# Designing a minibinder against an NlpC/P60 domain-containing protein

The target is an NlpC/P60 domain-containing protein.

Target sequence: MSHCGDLIGVPYRLGSDGSDGSIDCIHLCYRVWERVGIKAPEFKQSWYEASKWTICRDLMRWGVRVEKPAYDGDILLLRQQSKAFAVTWQTGILYINPHIEKVAWASAQLFQGQPCFRSRSS

Starting binder sequence: SEEERERYNKAFDKMVELASKVYKKFSEKTIESILAKYNLSFGDLDKMPPEEVVEVLKELLKH

This is the structural model for those sequences.
Amino acid sequence: MSHCGDLIGVPYRLGSDGSDGSIDCIHLCYRVWERVGIKAPEFKQSWYEASKWTICRDLMRWGVRVEKPAYDGDILLLRQQSKAFAVTWQTGILYINPHIEKVAWASAQLFQGQPCFRSRSS
Amino acid sequence: SEEERERYNKAFDKMVELASKVYKKFSEKTIESILAKYNLSFGDLDKMPPEEVVEVLKELLKH
């Protein structure tokens, strides 16, 4: 079942993949990709320290830039100084960071203008 | 500062735009070959701020 609603409210913890009841922004994307059947890129621990160019290059290897989020699994690369992602599900955006403390689901309008990428396998 | 954030955001947006064009035009093997003409590798780009990456990407697109 490609249902991601039970991710909403999961608390933030850097490096957590969801198995301990917490998750971070990178692993949130991976959990959504698993559930919607999108082939994910190989997970790299180095992404936590990587430059924005490195992240952009890896997203270009995985998929293509698109004008706006539309399909489940579309990923947003956020402009924040820290590395941050958000992921599309059911016409909205799932996201998490230390400030909101738990996974939220919000309108794509709140993320207008952020670079967006879509898997080649979708 | 606000000015530094604005400059960073503009460079970041431009970097993503140009990277998209480069990857539509060239394979990774071709990108590596062009970079090598400038004595550069992907590893060098990984260490650059967006403003510098933008200038490299502009050079790639001339090919």
């Amino acid at each position: 079942m490609s249902h991601c609603g039970d991710l909403i409210g999961v608390p933030y913890r850097l490096g957590s993949d969801g198995s301990d009841g917490s998750i971070d922004c990178i692993h949130l994307c991976y959990r959504v990709w698993e559930r919607v059947g999108i082939k994910a890129p190989e997970f790299k621990q180095s992404w936590y320290e990587a430059s924005k160019w490195t992240i952009c290059r890896d997203l270009m290897r995985w998929g293509v830039r698109v004008e706006k989020p539309a399909y489940d699994g579309d990923i947003l690369l956020l402009r924040q100084q820290s590395k941050a992602f958000a992921v599309t599900w059911q016409t909205g955006i799932l996201y998490i960071n230390p400030h909101i403390e738990k996974v939220a689901w919000a309108s794509a309008q709140l993320f207008q203008g952020q670079p967006c990428f879509r898997s080649r396998s979708s | 500062s606000e000015e530094e954030r604005e400059r960073y955001n503009k460079a970041f947006d431009k970097m993503v735009e140009l990277a998209s064009k480069v990857y539509k035009k060239f394979s990774e093997k071709t990108i590596e070959s062009i970079l090598a003409k400038y004595n550069l590798s992907f590893g060098d780009l990984d260490k650059m701020p967006p403003e510098e990456v933008v200038e490299v990407l502009k050079e790639l697109l001339k090919h």

All structures and effects on binding described here are computer predictions, not laboratory measurements.

1. Q: How does the starting design, our first baseline, respond to M15D in helix 1 with F42G and D46A in helix 3? A: The variant underperforms it by a wide margin in silico. In the baseline, binder residues Met15, Phe42 and Asp46 all touch the target's Trp53, and Asp46 forms a salt bridge with target Arg57. The variant cannot be placed reliably. Stripping nonpolar cover from Trp53 is a plausible cause, but no single substitution can be blamed.

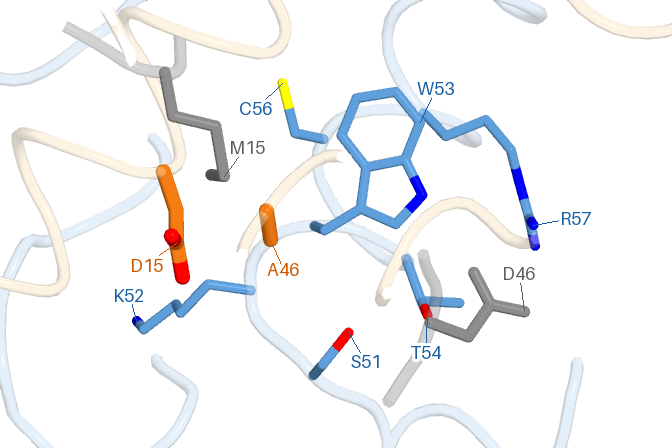
D46A and M15D laid onto the baseline pose near target Lys52, Trp53, Thr54 and Arg57, with old side chains gray, new ones orange and target residues blue. Here and below, any dashes link polar atoms that lie close in one sampled model; the text counts only contacts that most of the models share.

2. Q: What does M15V do on its own? A: It underperforms the baseline heavily in silico. The binder's Met15 lies against target Lys52 and Trp53, whereas valine reaches only Trp53. Nearby, binder Val16 gains contact with target Cys56, and binder Ala19 with Trp53, without making up the difference. This site seems to suit a long, flexible side chain better than a short, branched one.

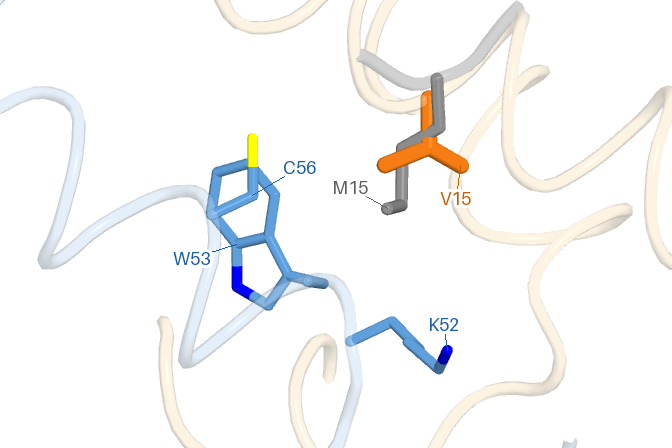
M15V beside target Lys52, Trp53 and Cys56.

3. Q: How does D13S, in helix 1, compare? A: In silico, it underperforms the baseline. The binder's Asp13 forms a salt bridge with Arg79 in a target loop, which the shorter, neutral serine only grazes. Binder Val16 also loses contact with target Arg65. The missing charge pair is the likeliest explanation.

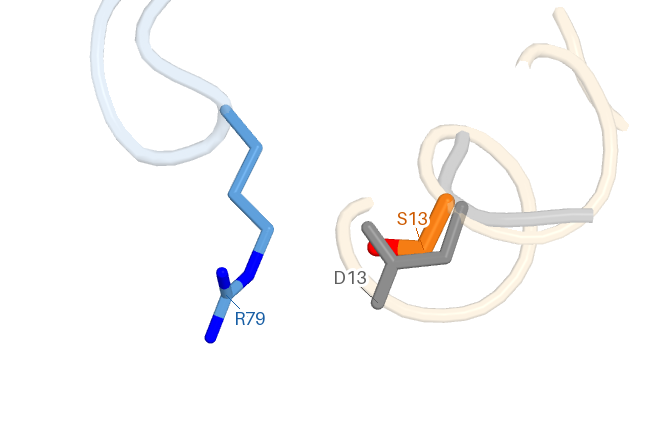
D13S next to target Arg79.

4. Q: What happens with V16E and S20Y, a turn apart on helix 1? A: The pair greatly underperforms in silico. Binder Val16 originally rests against target Arg65 and Pro115, and binder Ser20 against Arg65, but no dependable arrangement emerges for the variant. A partly buried charge at 16 or excess bulk at 20 could be responsible.

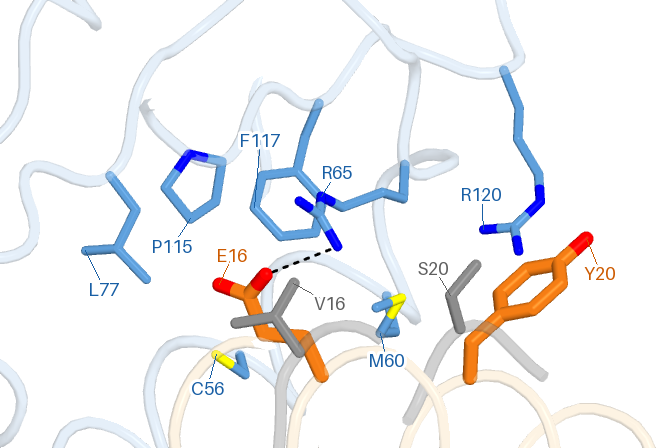
V16E and S20Y among target residues including Met60, Arg65 and Pro115.

5. Q: What about F12A in helix 1 together with D46F in helix 3? A: This variant underperforms the baseline severely in silico. The binder's Phe12 nestles among target Lys52, Leu77, Arg79 and Pro115, while its Asp46 hydrogen-bonds to target Ser51, Trp53 and Thr54 and pairs with Arg57. The variant's placement is uncertain. Alanine cannot fill a ring's space and phenylalanine cannot replace a carboxylate's polar bonds, so either substitution may contribute.

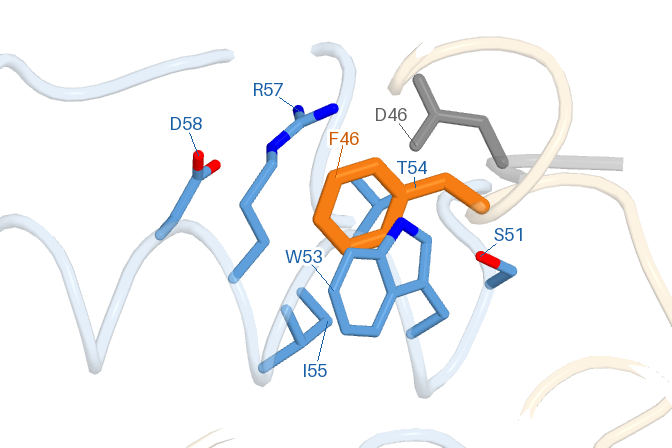
D46F laid onto the baseline pose near target Ser51, Trp53, Thr54 and Arg57.

6. Q: What is the effect of L45M in helix 3? A: It outperforms the baseline in silico. Leucine and methionine both lean on the target's Trp53, so the contacts alone do not explain the gain. The unbranched methionine may simply adapt better to the indole ring. L45M is carried forward into the new baseline.

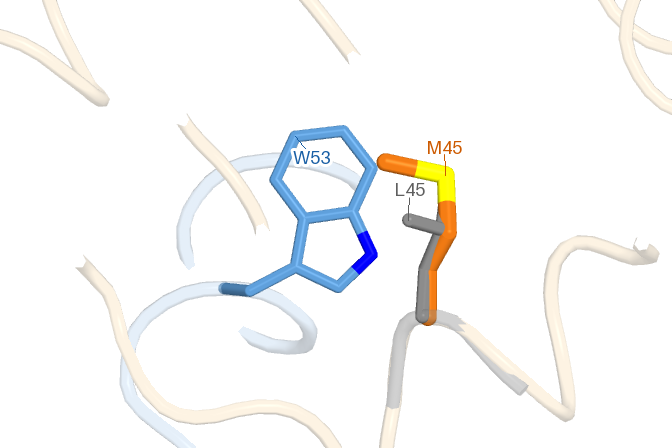
L45M beside target Trp53.

7. Q: How do N9F and S20E, both in helix 1, fare? A: Together they outperform the baseline in silico. Binder Phe9 lies against target Arg79, as asparagine did. Binder Glu20 keeps serine's contact with target Arg65, adds a salt bridge to it and reaches target Met60. The new charge pair is an appealing explanation, although its effect is not separated from that of N9F. Both substitutions join the baseline.

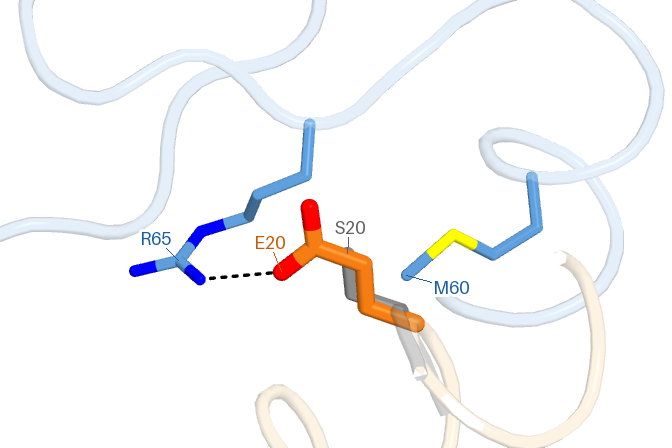
S20E with target Met60 and Arg65.

8. Q: What follows from L57I in helix 4? A: In silico, the variant underperforms by a large margin. Either side chain touches target Trp53, and binder Ala19 now does too. However, binder Asp46 loses its backbone hydrogen bond to target Ser51 and its salt bridge with target Arg57. Moving the branch closer to the backbone may shift the fit around the tryptophan enough to disturb neighboring polar bonds.

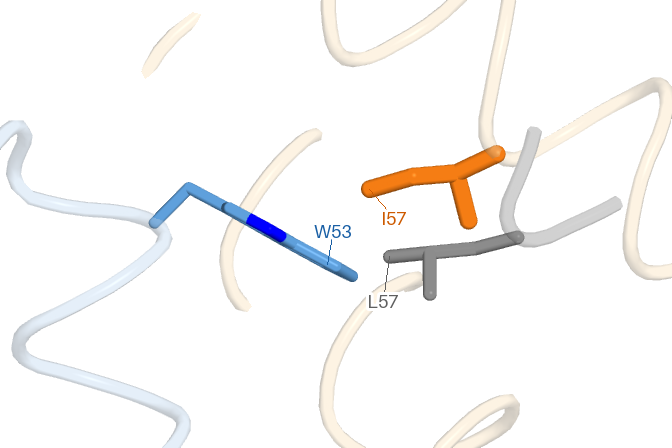
L57I next to target Trp53.

9. Q: How does helix 1 respond to M15W? A: The variant substantially underperforms the baseline in silico. Where the binder's Met15 sat against target Lys52 and Trp53, there is now no trustworthy picture of the complex. The rigid indole may be too bulky. Since valine also fares poorly here, the position appears to need methionine's shape as well as its nonpolar character.

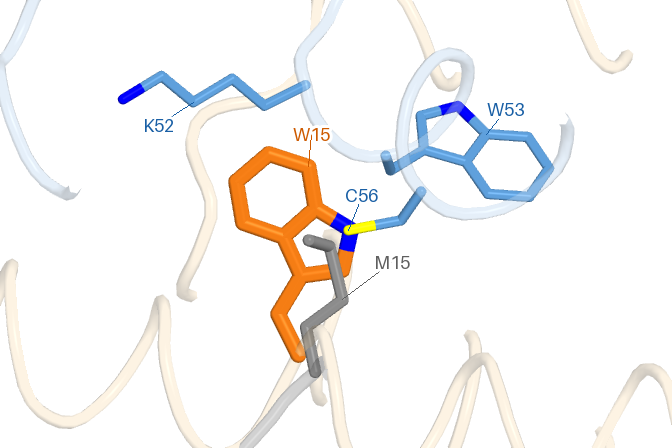
M15W near target Lys52, Trp53 and Cys56.

10. Q: What comes of combining E17D and Y23F in helix 1 with P50F in helix 4? A: The combination outperforms the baseline in silico. Binder Glu17 and Pro50 had no lasting contact with the target; now Asp17 forms a salt bridge with target Arg65, and Phe50 meets target Lys52. Binder Phe23 keeps tyrosine's contacts with target Arg57 and Met60. Elsewhere, binder Phe9 reaches target Gln80, and binder Met15 and Val16 reach target Cys56, while Met15 leaves Lys52 and binder Asp46 loses its backbone bond to target Ser51. The added salt bridge may help, but the credit cannot be divided here. All three substitutions are carried forward.

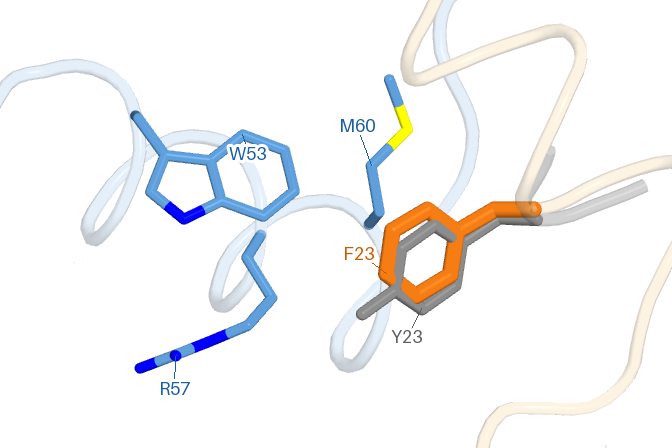
Y23F beside target Trp53, Arg57 and Met60.

11. Q: Where do F9E, F12D and V16W, all along helix 1, leave the design? A: It underperforms the baseline sharply in silico. Binder position 9 lets go of target Arg79 and Gln80, and position 12 trades its broad aromatic packing for a salt bridge with Arg79. Binder Trp16 spreads across target Cys56, Leu59, Met60, Leu77 and Phe117 but leaves Arg65 and Pro115. The new contacts apparently cannot replace the lost ones, though the tryptophan could also be disruptive in itself.

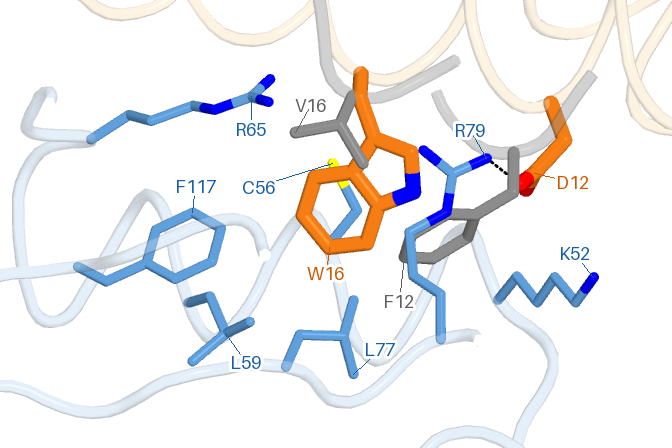
V16W and F12D among target residues including Lys52, Cys56, Leu77, Arg79 and Phe117.

12. Q: What if two acids become amides, through D17N in helix 1 and D46N in helix 3? A: The variant roughly matches the baseline in silico. Binder Asn17 hydrogen-bonds to target Arg65 in place of the salt bridge. Binder Asn46 gives up bonds to target Trp53 and Arg57, but keeps one to Thr54 and adds bonding to Ser51. Hydrogen bonds seem able to stand in for charge at these positions, at least when changed together. The baseline keeps both aspartates.

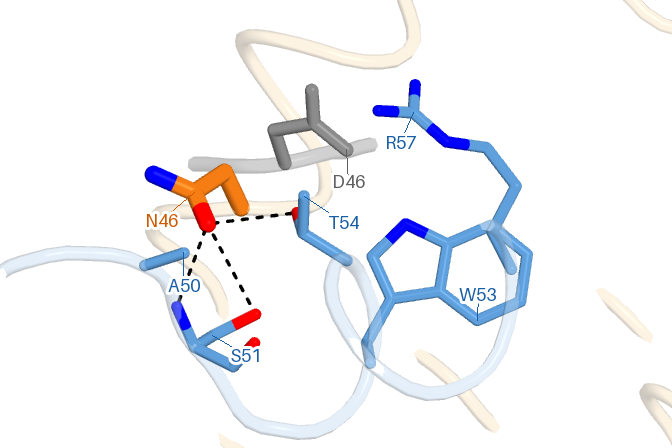
D46N with target Ser51, Trp53, Thr54 and Arg57.

13. Q: How does F12D perform alongside E20Q in helix 1? A: This pairing greatly underperforms the baseline in silico. Binder Asp12 forms a salt bridge with target Lys52 but loses the ring's contacts with target Leu77, Arg79 and Pro115, and binder Phe9 also parts from Arg79. Binder Gln20 retains its packing and swaps the salt bridge with target Arg65 for a hydrogen bond. Every variant lacking Phe12 does poorly, which points to that ring, although it is never replaced alone.

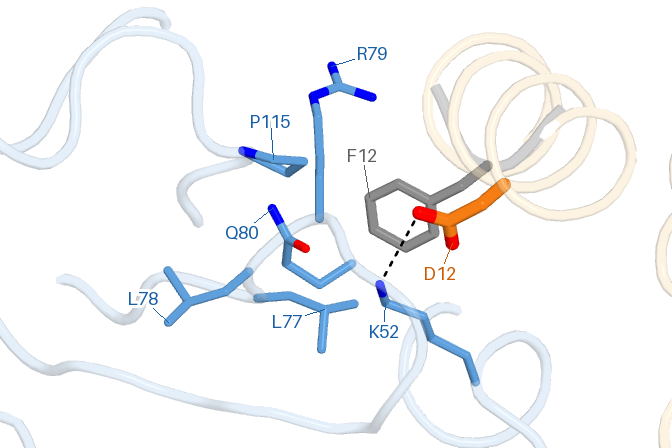
F12D near target Lys52, Leu77, Arg79 and Pro115.

14. Q: What does D17S do in helix 1? A: It underperforms in silico. Serine scarcely reaches target Arg65, the salt-bridge partner of binder Asp17, and binder Phe9 loses target Gln80. Taken with the asparagine variant, this suggests that position 17 benefits from a well-placed polar bond to the arginine, charged or not. The original glutamate made no steady contact, so charge alone seems insufficient.

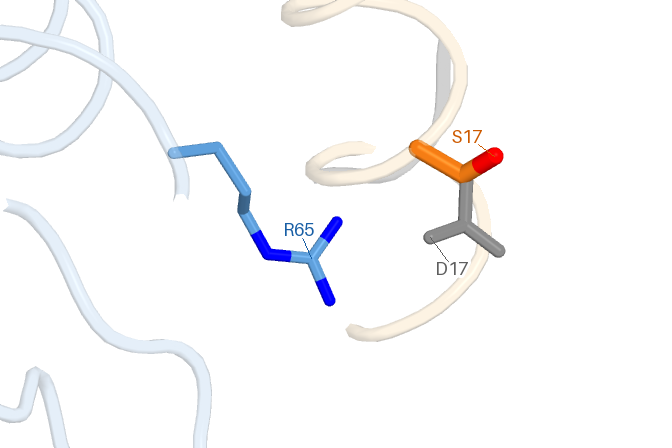
D17S next to target Arg65.

15. Q: What results from A19F in helix 1 plus E28M in helix 2? A: In silico, the two underperform the baseline by a wide margin. Binder Ala19 only brushes target Trp53, Cys56 and Met60, whereas phenylalanine presses against these and target Arg57. Binder Met28 also meets Arg57, abandoning glutamate's salt bridge with target Arg61. Neighbors rearrange: binder Phe23 moves from Arg57 to Arg61, and binder Asp46 loses its hydrogen bond to Trp53. Crowding, the lost charge pair or both may outweigh the extra packing.

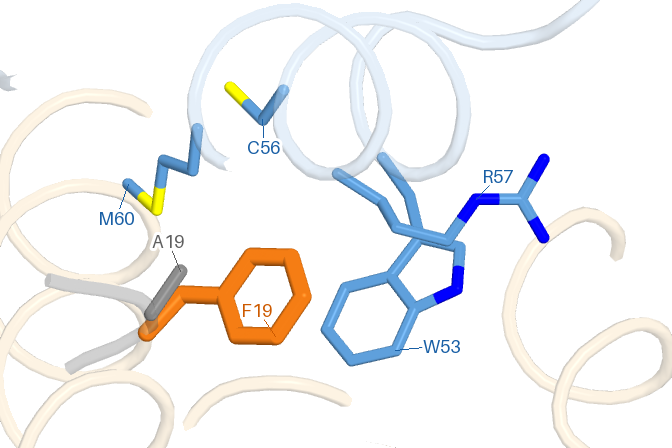
A19F among target Trp53, Cys56, Arg57 and Met60.

16. Q: How does F50V in helix 4 turn out? A: It runs about level with the baseline in silico. Valine drops the ring's contact with target Lys52, while binder Met15 regains contact with that lysine. The ring therefore looks dispensable, perhaps because methionine compensates. Phe50 stays in the baseline.

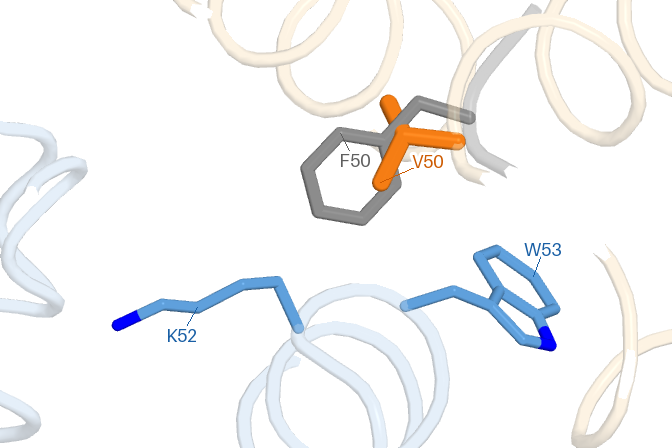
F50V near target Lys52 and Trp53.

17. Q: What happens with F23L in helix 1 and F42L in helix 3? A: The variant underperforms the baseline in silico. Binder Leu23 still touches target Arg57 and Met60, but binder Leu42 only skims target Trp53 and Arg57. Among other shifts, binder Glu28 gains a salt bridge with Arg57 and loses its packing against target Arg61. Flat rings suit the faces of tryptophan and arginine, so the looser fit at 42 may be the cause, though neither substitution is tested alone.

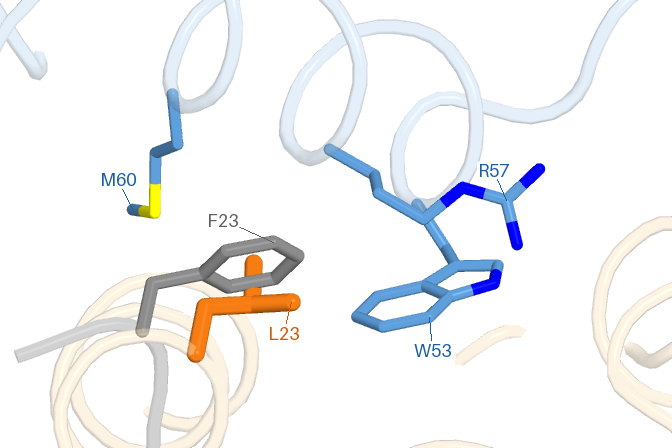
F23L beside target Trp53, Arg57 and Met60.

18. Q: What is the effect of Y8T, early in helix 1? A: In silico, it underperforms the baseline. The binder's Tyr8 rests against Gln81 in a target loop, while threonine makes no stable contact, probably because it is too short. Binder Asp46 recovers its backbone hydrogen bond to target Ser51, but the substitution is not kept.

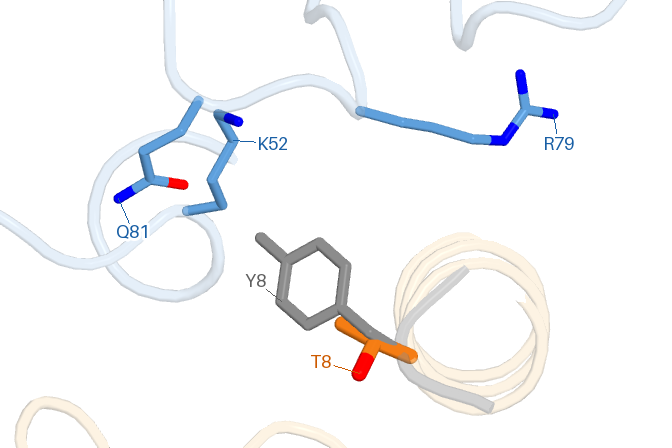
Y8T near target Lys52, Arg79 and Gln81.

The best design overall is variant 10, which carries N9F, E17D, S20E, Y23F, L45M and P50F. It far outperforms the starting design in silico, and its interface is predicted with confidence.

Final binder sequence: SEEERERYFKAFDKMVDLAEKVFKKFSEKTIESILAKYNLSFGDMDKMPFEEVVEVLKELLKH

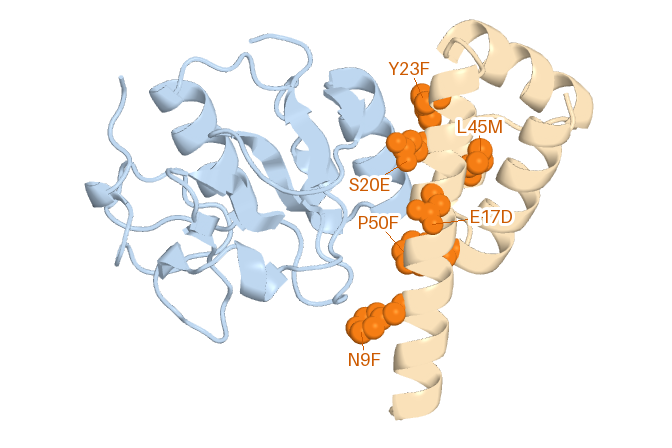
The whole final complex, with the target pale blue, the binder pale orange and side chains that differ from the start as orange spheres.

What does this target want from a binder? The predictions favor a closely fitted nonpolar cradle for the target's Trp53, built from binder Met15, Phe42, Met45, Val53 and Leu57. They also favor aromatic rings along binder helix 1: Tyr8 and Phe9 against the target loop from Arg79 to Gln81, Phe12 against target Leu77 and Pro115, and Phe23 against target Arg57 and Met60. Between these rings, binder Val16 and Ala19 remain small and nonpolar.

The favored polar residues complement the target's arginines. Binder Asp13 pairs with target Arg79, Asp17 and Glu20 with target Arg65, Glu28 with target Arg61, and Asp46 with target Arg57. Asparagines are tolerated together at binder positions 17 and 46, as is valine at 50.

The predictions argue against reshaping binder Met15 or Leu57, even conservatively, and against shortening Tyr8, Asp13 or Asp17. On the less direct evidence of combined substitutions, they also disfavor removing the rings at 12 and 42 or adding bulk at 16 and 19.